The binder covers a largely helical surface of a Spy/CpxP family protein refolding chaperone from Thermonema, where aromatic and aliphatic side chains lie among glutamates and arginines. The binder is a nanobody, and both chains are numbered sequentially rather than by an antibody convention. Every structure and every effect on binding described here is computed, not measured.

Target sequence: MNRFWNACTLACALYLLQGVGCLQPATAQGQTGGRWQQIVEARKEFIKSRIRLKAEQEERFWKDYEEYMRARQQLLVERRRLRPEAVSRTATDAELYAFIEQHTALKKKEIELEELYYRRFKSYLTAAQLFELYKTEEDFMRWLLQELRERRR

Starting nanobody: QVQLVETGGGLVQAGGSLRLSCAASGNISGILRRGWYRQAPGKQRELVAAIIGGALLIYADSVQGRFTISRDNAKNAVYLQMNSLTPEDTAVYFCNASRYVRGVSPSSENYWGQGTQVTVSS

This is the structural model for those sequences.
């Protein structure tokens, strides 16, 4: 699969899982709901600071991006249910195979989601805008982790 | 650039509350961190609370549950509500804004207010 978005989204998803282990996405605290929602809103502000959208693109882009983030969150919930630590110590061979296969099927869903939203964004963003979105997604987790380490410069 | 003006400091008895305000003016484009820091006499400046990316809230352990950071985008203002104050909260409180500059890591442009004194008497 030679899709621009796969590398960006997969890197962000994997990086988020490593970083989110410290943040716990389903917290009951905060004005915006859970910690996951706070991270999503910070991601949107980071994107807004980097990508120059035309006025006619703005409403559609943010609507589509929020839909994309919500769909990613649903898959993240499914991924947490498929953690190896949740497998019974008395699981049968068939149950172990089914777990592995469900995990693979989840990865396919994640890739399909990335492809869907790549195609949607491509229909109205320029190639330059789309590439900038890609780079911004790559940079977000590095930036966020630096901010969370409480370093000051 | 960016100018930050703190208001709301003062003298308060232990157990009391204060609300600090920080108004930002100038070119706020690309400001991705707004926060409050404090410095007590003879101590290093320390983070109190921050809003990262306009939404992600961070608090120092010493103020968790007592202080609340918030913002008003229409006024370009950030607030710090300080409840259940103790003498250990006595410090100069500084408003901070940090601009992300692409290609410079970490955030490279920090702006500071002049500070506002908070004194908590027992």
């Amino acid at each position: 699969m030679n899709r621009f978005w796969n590398a960006c989204t997969l890197a962000c998803a994997l990086y988020l899982l490593q970083g989110v282990g410290c943040l716990q996405p389903a917290t009951a605290q905060g004005q915006t709901g859970g910690r996951w929602q706070q991270i999503v809103e910070a991601r949107k502000e980071f994107i807004k600071s980097r990508i120059r959208l035309k006025a006619e693109q703005e409403e559609r882009f943010w609507k589509d991006y929020e839909e994309y983030m919500r769909a990613r969150q649903q898959l993240l919930v499914e991924r947490r249910r498929l953690r190896p630590e949740a497998v019974s110590r008395t699981a049968t061979d068939a149950e172990l195979y089914a777990f592995i296969e469900q995990h693979t099927a989840l990865k396919k869903k994640e890739i399909e989601l990335e492809e869907l939203y790549y195609r949607r964004f491509k229909s109205y963003l320029t190639a330059a805008q789309l590439f900038e979105l890609y780079k911004t997604e790559e940079d977000f987790m590095r930036w966020l982790l630096q901010e969370l380490r409480e370093r000051r410069r | 650039q960016v100018q930050l003006v703190e208001t709301g400091g003062g003298l308060v008895q232990a157990g009391g509350s204060l609300r600090l305000s920080c108004a930002a003016s100038g070119n706020i484009s690309g400001i991705l961190r707004r926060g409050w820091y404090r410095q007590a006499p003879g101590k290093q400046r320390e983070l109190v609370a921050a809003i990262i990316g306009g939404a992600l809230l961070i608090y120092a352990d010493s103020v968790q549950g007592r202080f609340t950071i918030s913002r008003d985008n229409a006024k370009n203002a950030v607030y710090l509500q300080m409840n259940s104050l103790t003498p250990e909260d006595t410090a100069v409180y500084f408003c901070n804004a940090s601009r992300y500059v692409r290609g410079v890591s970490p955030s490279s442009e920090n702006y500071w207010g002049q500070g506002t004194q908070v004194t908590v008497s027992s």

The first trial puts aspartate in place of Asn110, a CDR3 residue that grazes the target's Arg152. Predicted affinity is essentially unchanged, and the starting design remains the current lead. The aspartate finds no stable partner, despite the nearby positive charge.

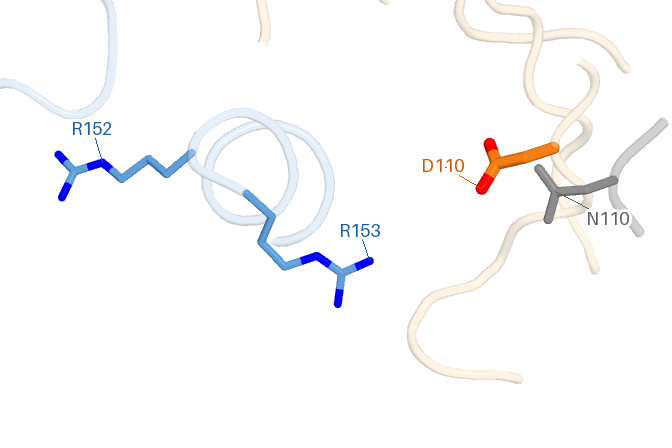
Aspartate (orange) in place of Asn110 (gray), with the target's Arg152 and Arg153 in blue. Dashes in these pictures mark polar contacts in a single prediction; the discussion ignores those that don't recur across predictions.

Next comes arginine in place of Ser98, a CDR3 residue with no lasting target contact. Predicted affinity increases, and this variant becomes the current lead. Arg98 forms salt bridges with the target's Glu147 and Glu150. The pose shifts, and the binder's Arg33 also pairs with Glu150. The long, positive side chain probably helps by reaching an acidic patch that serine cannot.

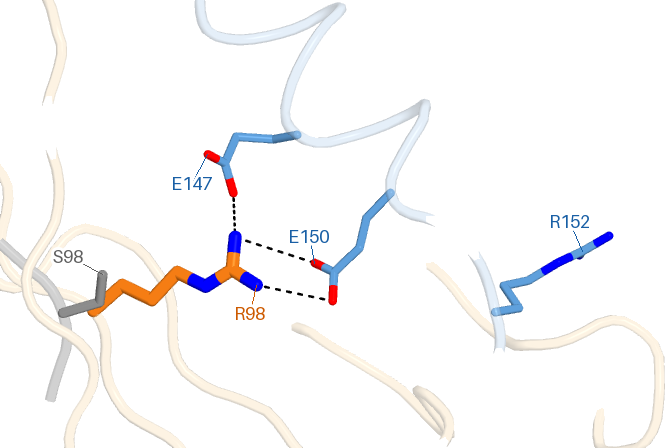
Arginine in place of Ser98, with target residues Glu147, Glu150 and Arg152.

In CDR2, glutamine is tried in place of Leu56, which rests against the target's Arg35, Gln38, Ile39 and Leu144. Predicted binding is much weaker. Glutamine makes a backbone hydrogen bond with Gln38 but loses the leucine's packing, suggesting that a polar amide is a poor match for this partly hydrophobic surface.

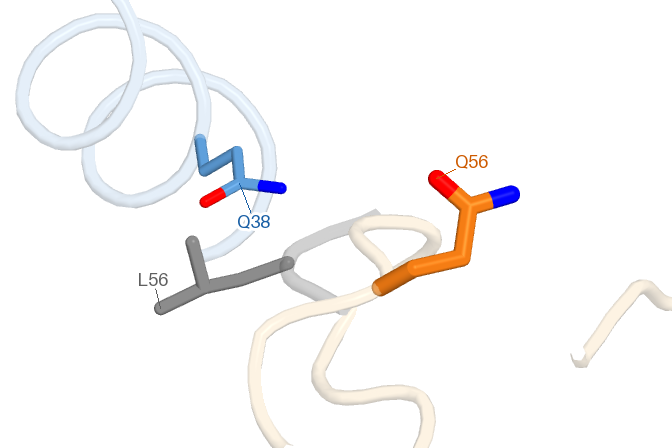
Glutamine in place of Leu56, with the target's Gln38 and the old binder superimposed on the new pose.

Proline in place of Ile51 alters a CDR2 residue that makes no consistent contact with the target. Predicted affinity decreases sharply, and no reliable pose emerges. Contacts cannot explain this, but proline restricts the backbone and removes an amide hydrogen, so it may distort the base of the loop.

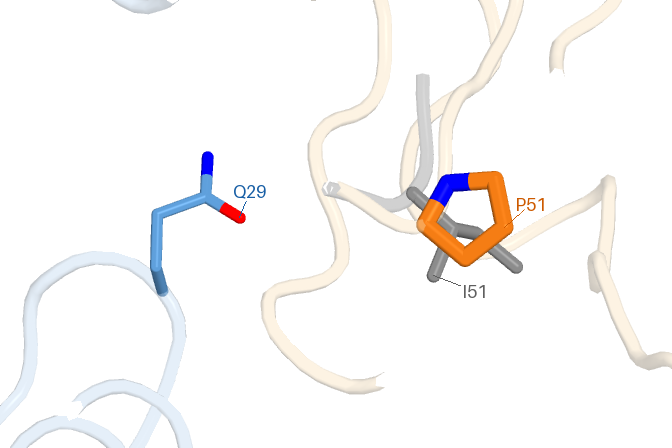
Proline in place of Ile51, with the target's Gln29.

The fifth trial places phenylalanine in place of Tyr59, another CDR2 residue without a steady partner. Predicted binding stays about the same, and the mutation is not kept. The new ring only brushes the target's Gln24, and the hydroxyl appears to matter little.

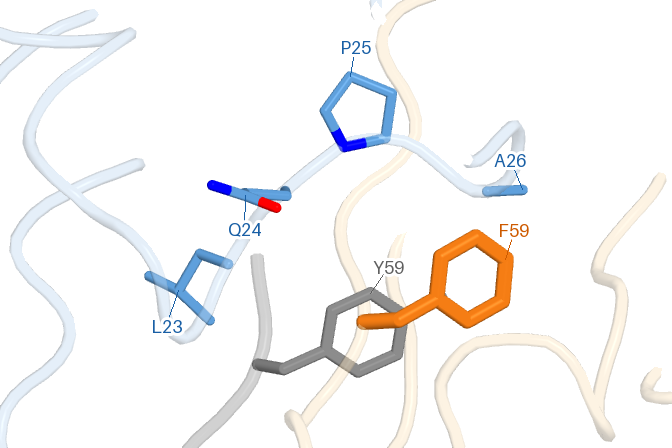
Phenylalanine in place of Tyr59, with target residues Leu23, Gln24, Pro25 and Ala26.

Leucine in place of Gly53 adds a side chain where CDR2 lightly touches the target's Glu41, Ala42, Glu45 and Trp143. Predicted affinity decreases, even though leucine packs against target residues Ala42, Glu45, Phe46, Phe140 and Trp143. The added contacts do not account for the loss. Glycine may allow a close approach or a backbone conformation that leucine hinders.

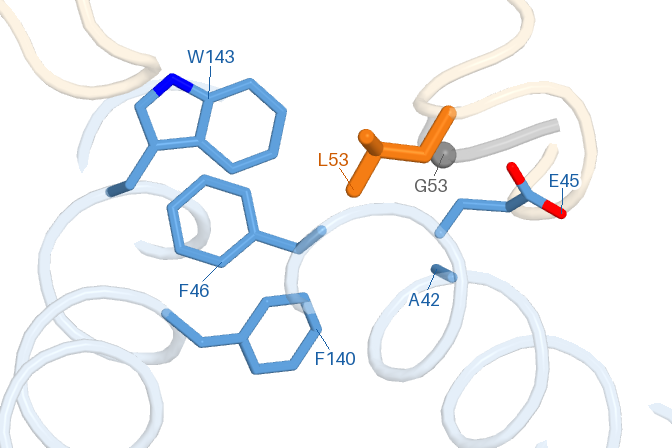
Leucine in place of Gly53, with target residues Ala42, Glu45, Phe46, Phe140 and Trp143.

Glutamate in place of Arg98 reverses the charge that pairs with the target's Glu147 and Glu150. The result is far weaker predicted binding, with no dependable placement of the nanobody. Repulsion probably replaces attraction, consistent with the order at this position: arginine, then serine, then glutamate.

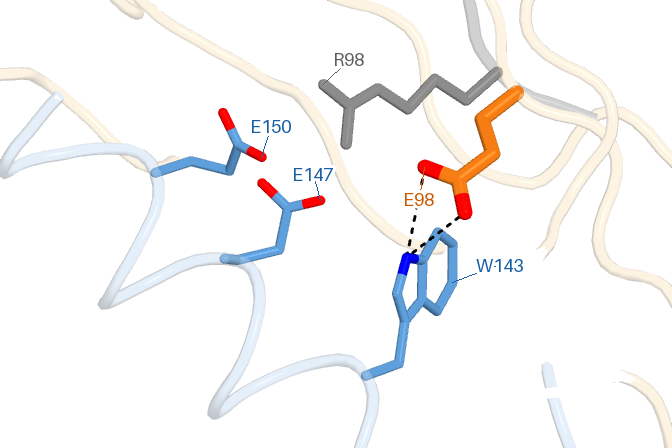
Glutamate in place of Arg98, with target residues Trp143, Glu147 and Glu150.

Aspartate in place of Leu56 revisits the residue lying against the target's Arg35, Gln38, Ile39 and Leu144. Predicted affinity decreases greatly, and the pose becomes uncertain. Although Arg35 might seem a natural partner for an acid, a short, charged side chain probably cannot replace the leucine's nonpolar packing.

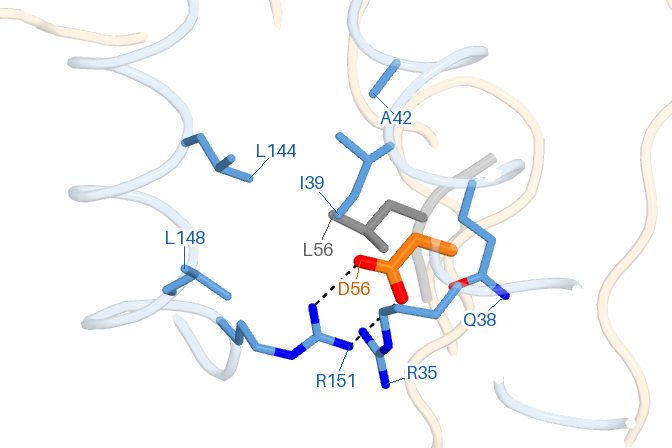
Aspartate in place of Leu56, with target residues including Arg35, Gln38, Ile39 and Leu144.

The ninth trial introduces phenylalanine in place of Ile52, a CDR2 residue that contacts the target's Trp143 and Glu147. Predicted binding is stronger, so the current lead now carries both Phe52 and Arg98. The ring keeps those contacts and also reaches the target's Phe46, Phe140 and Leu144. Its broad face likely fills this aromatic-rich patch more completely than isoleucine does.

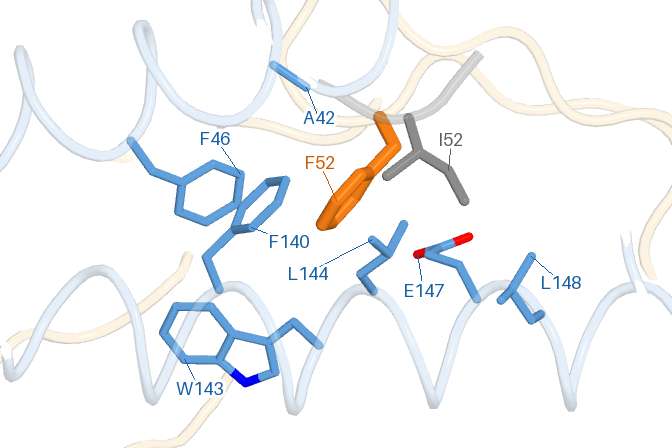
Phenylalanine in place of Ile52, with target residues including Phe46, Phe140, Trp143, Leu144 and Glu147.

Alanine in place of Leu56 shortens a side chain that now leans on the target's Gln38 and Ile39. There is a large decrease in predicted affinity, and the complex cannot be modelled with confidence. Taken with glutamine and aspartate, this suggests that the position needs bulk as well as nonpolar character.

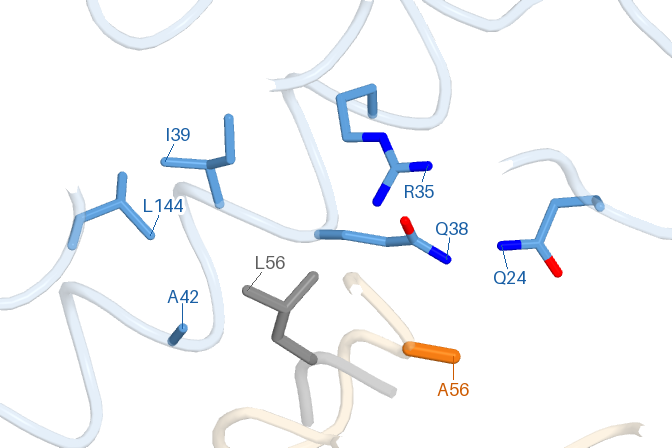
Alanine in place of Leu56, with target residues including Arg35, Gln38, Ile39 and Leu144.

Aspartate is then tried in place of Gly53, which in the current lead skims the target's Glu41, Ala42, Glu45 and Phe46. Predicted binding is far weaker, and no trustworthy pose is found. A carboxylate here would plausibly suffer from both limited room and repulsion by the two glutamates.

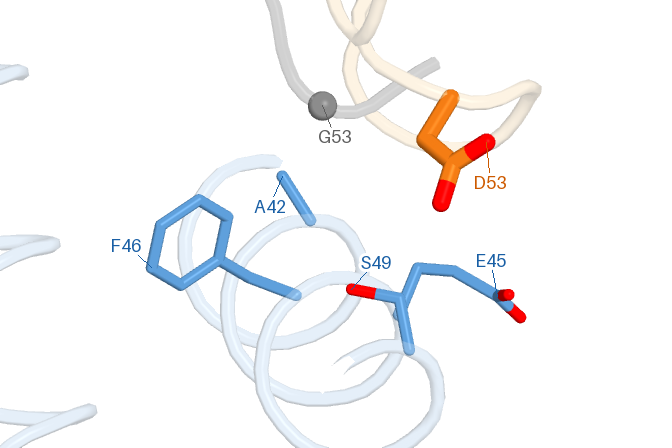
Aspartate in place of Gly53, with target residues Ala42, Glu45, Phe46 and Ser49.

Glutamate in place of Arg102 reverses a CDR3 charge. The arginine forms a salt bridge with the target's Glu132, packs against its Arg50 and hydrogen-bonds to that residue's backbone, while lying near the positive charges of Arg50 and Arg52. Predicted affinity hardly moves, and arginine is retained. Glutamate loses these interactions and sits near the negative Glu132. In such mixed surroundings, neither charge seems to have a clear advantage.

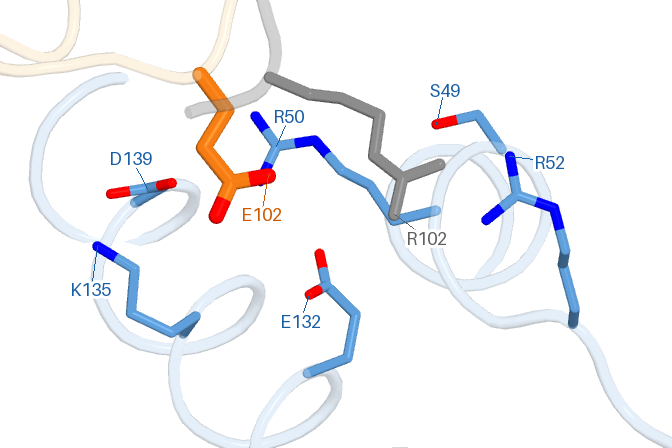
Glutamate in place of Arg102, with target residues including Arg50, Arg52, Glu132 and Lys135.

Glycine in place of Ala55 removes a methyl group from a CDR2 residue resting on the target's Glu41. Predicted affinity decreases steeply. Glycine only grazes the target's Gln38, the pose shifts, and the binder's Phe52 loses contact with the target's Phe46 and Phe140. Alanine may therefore steady the loop that presents the aromatic ring.

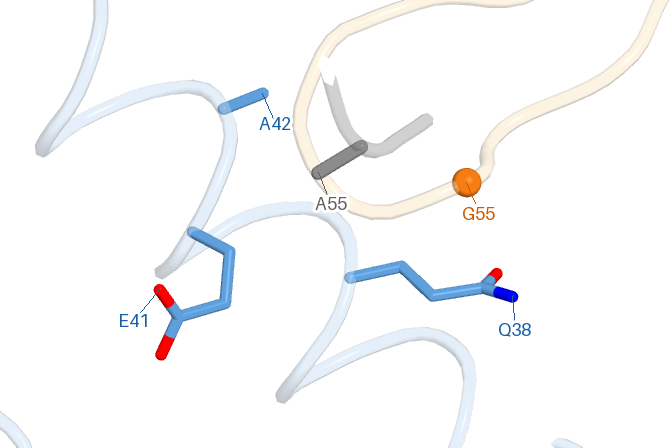
Glycine in place of Ala55, with target residues Gln38, Glu41 and Ala42.

Alanine in place of Ser107 changes a CDR3 residue in slight contact with the target's Trp143. Predicted binding is comparable, and the current lead stands. Alanine touches Trp143 just as lightly, so the serine hydroxyl seems dispensable.

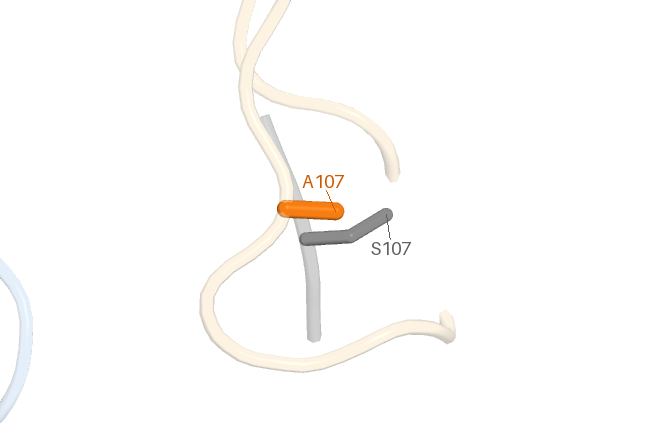
Alanine in place of Ser107, with no target residue near enough to be drawn.

Phenylalanine in place of Tyr59 is tried again, now that this residue makes a backbone hydrogen bond with the target's Arg151. Predicted affinity holds level, and tyrosine stays. The bond persists, as expected for an interaction that does not use the hydroxyl.

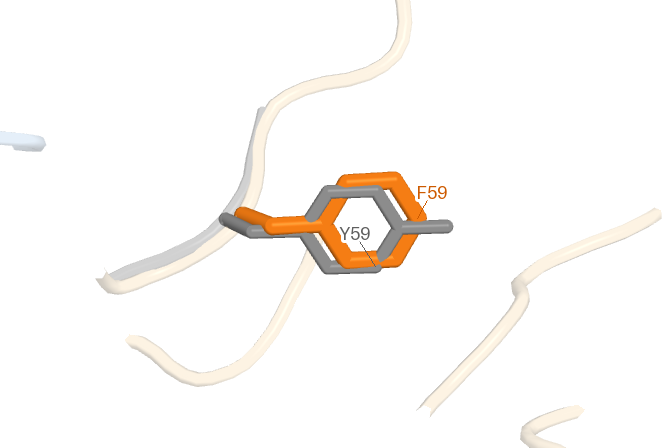
Phenylalanine in place of Tyr59, with no target residue within drawing distance.

Arginine in place of Gly53 brings a positive charge to the position bordering the target's Glu41, Ala42, Glu45 and Phe46. Predicted binding is much weaker. Arginine lies against Glu45 without forming a salt bridge. The binder's Phe52 loses the target's Phe140 and Leu144, and the binder's Ala55 loses the target's Glu41. Since leucine, aspartate and arginine all fall short, the likely requirement is glycine's small size or backbone freedom, with either charge perhaps adding a penalty.

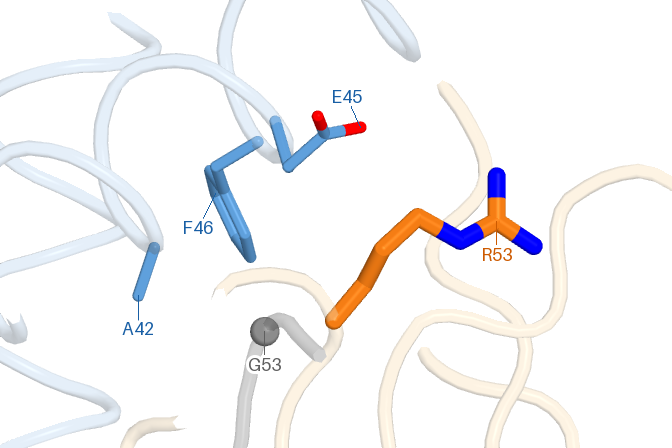
Arginine in place of Gly53, with target residues Ala42, Glu45 and Phe46.

The best design overall carries arginine in place of Ser98 and phenylalanine in place of Ile52. Its interface is modelled with confidence, and its predicted binding is far stronger than that of the starting nanobody.

Final nanobody: QVQLVETGGGLVQAGGSLRLSCAASGNISGILRRGWYRQAPGKQRELVAAIFGGALLIYADSVQGRFTISRDNAKNAVYLQMNSLTPEDTAVYFCNARRYVRGVSPSSENYWGQGTQVTVSS

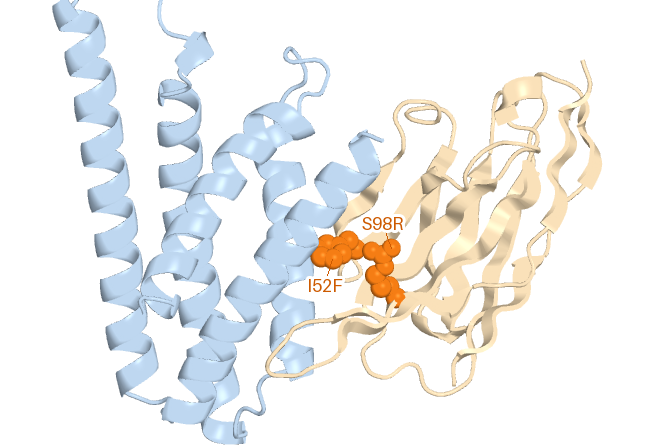
The final complex, with the target in pale blue, the binder in pale orange and the mutated side chains as orange spheres.

Against this target, the predictions favor an aromatic ring at binder position 52, facing the target's Phe46, Phe140, Trp143 and Leu144, and a long, positive side chain at position 98, joining the binder's Arg33 opposite the target's Glu147 and Glu150. In the surrounding CDR2 loop, they favor glycine at 53, alanine at 55 and the nonpolar bulk of leucine at 56. The mutations tried at binder positions 59, 102, 107 and 110 make little difference. The changes to avoid, by these predictions, are an acid at 98, proline at 51, a bulky or charged side chain at 53, glycine at 55, and a small or polar residue at 56.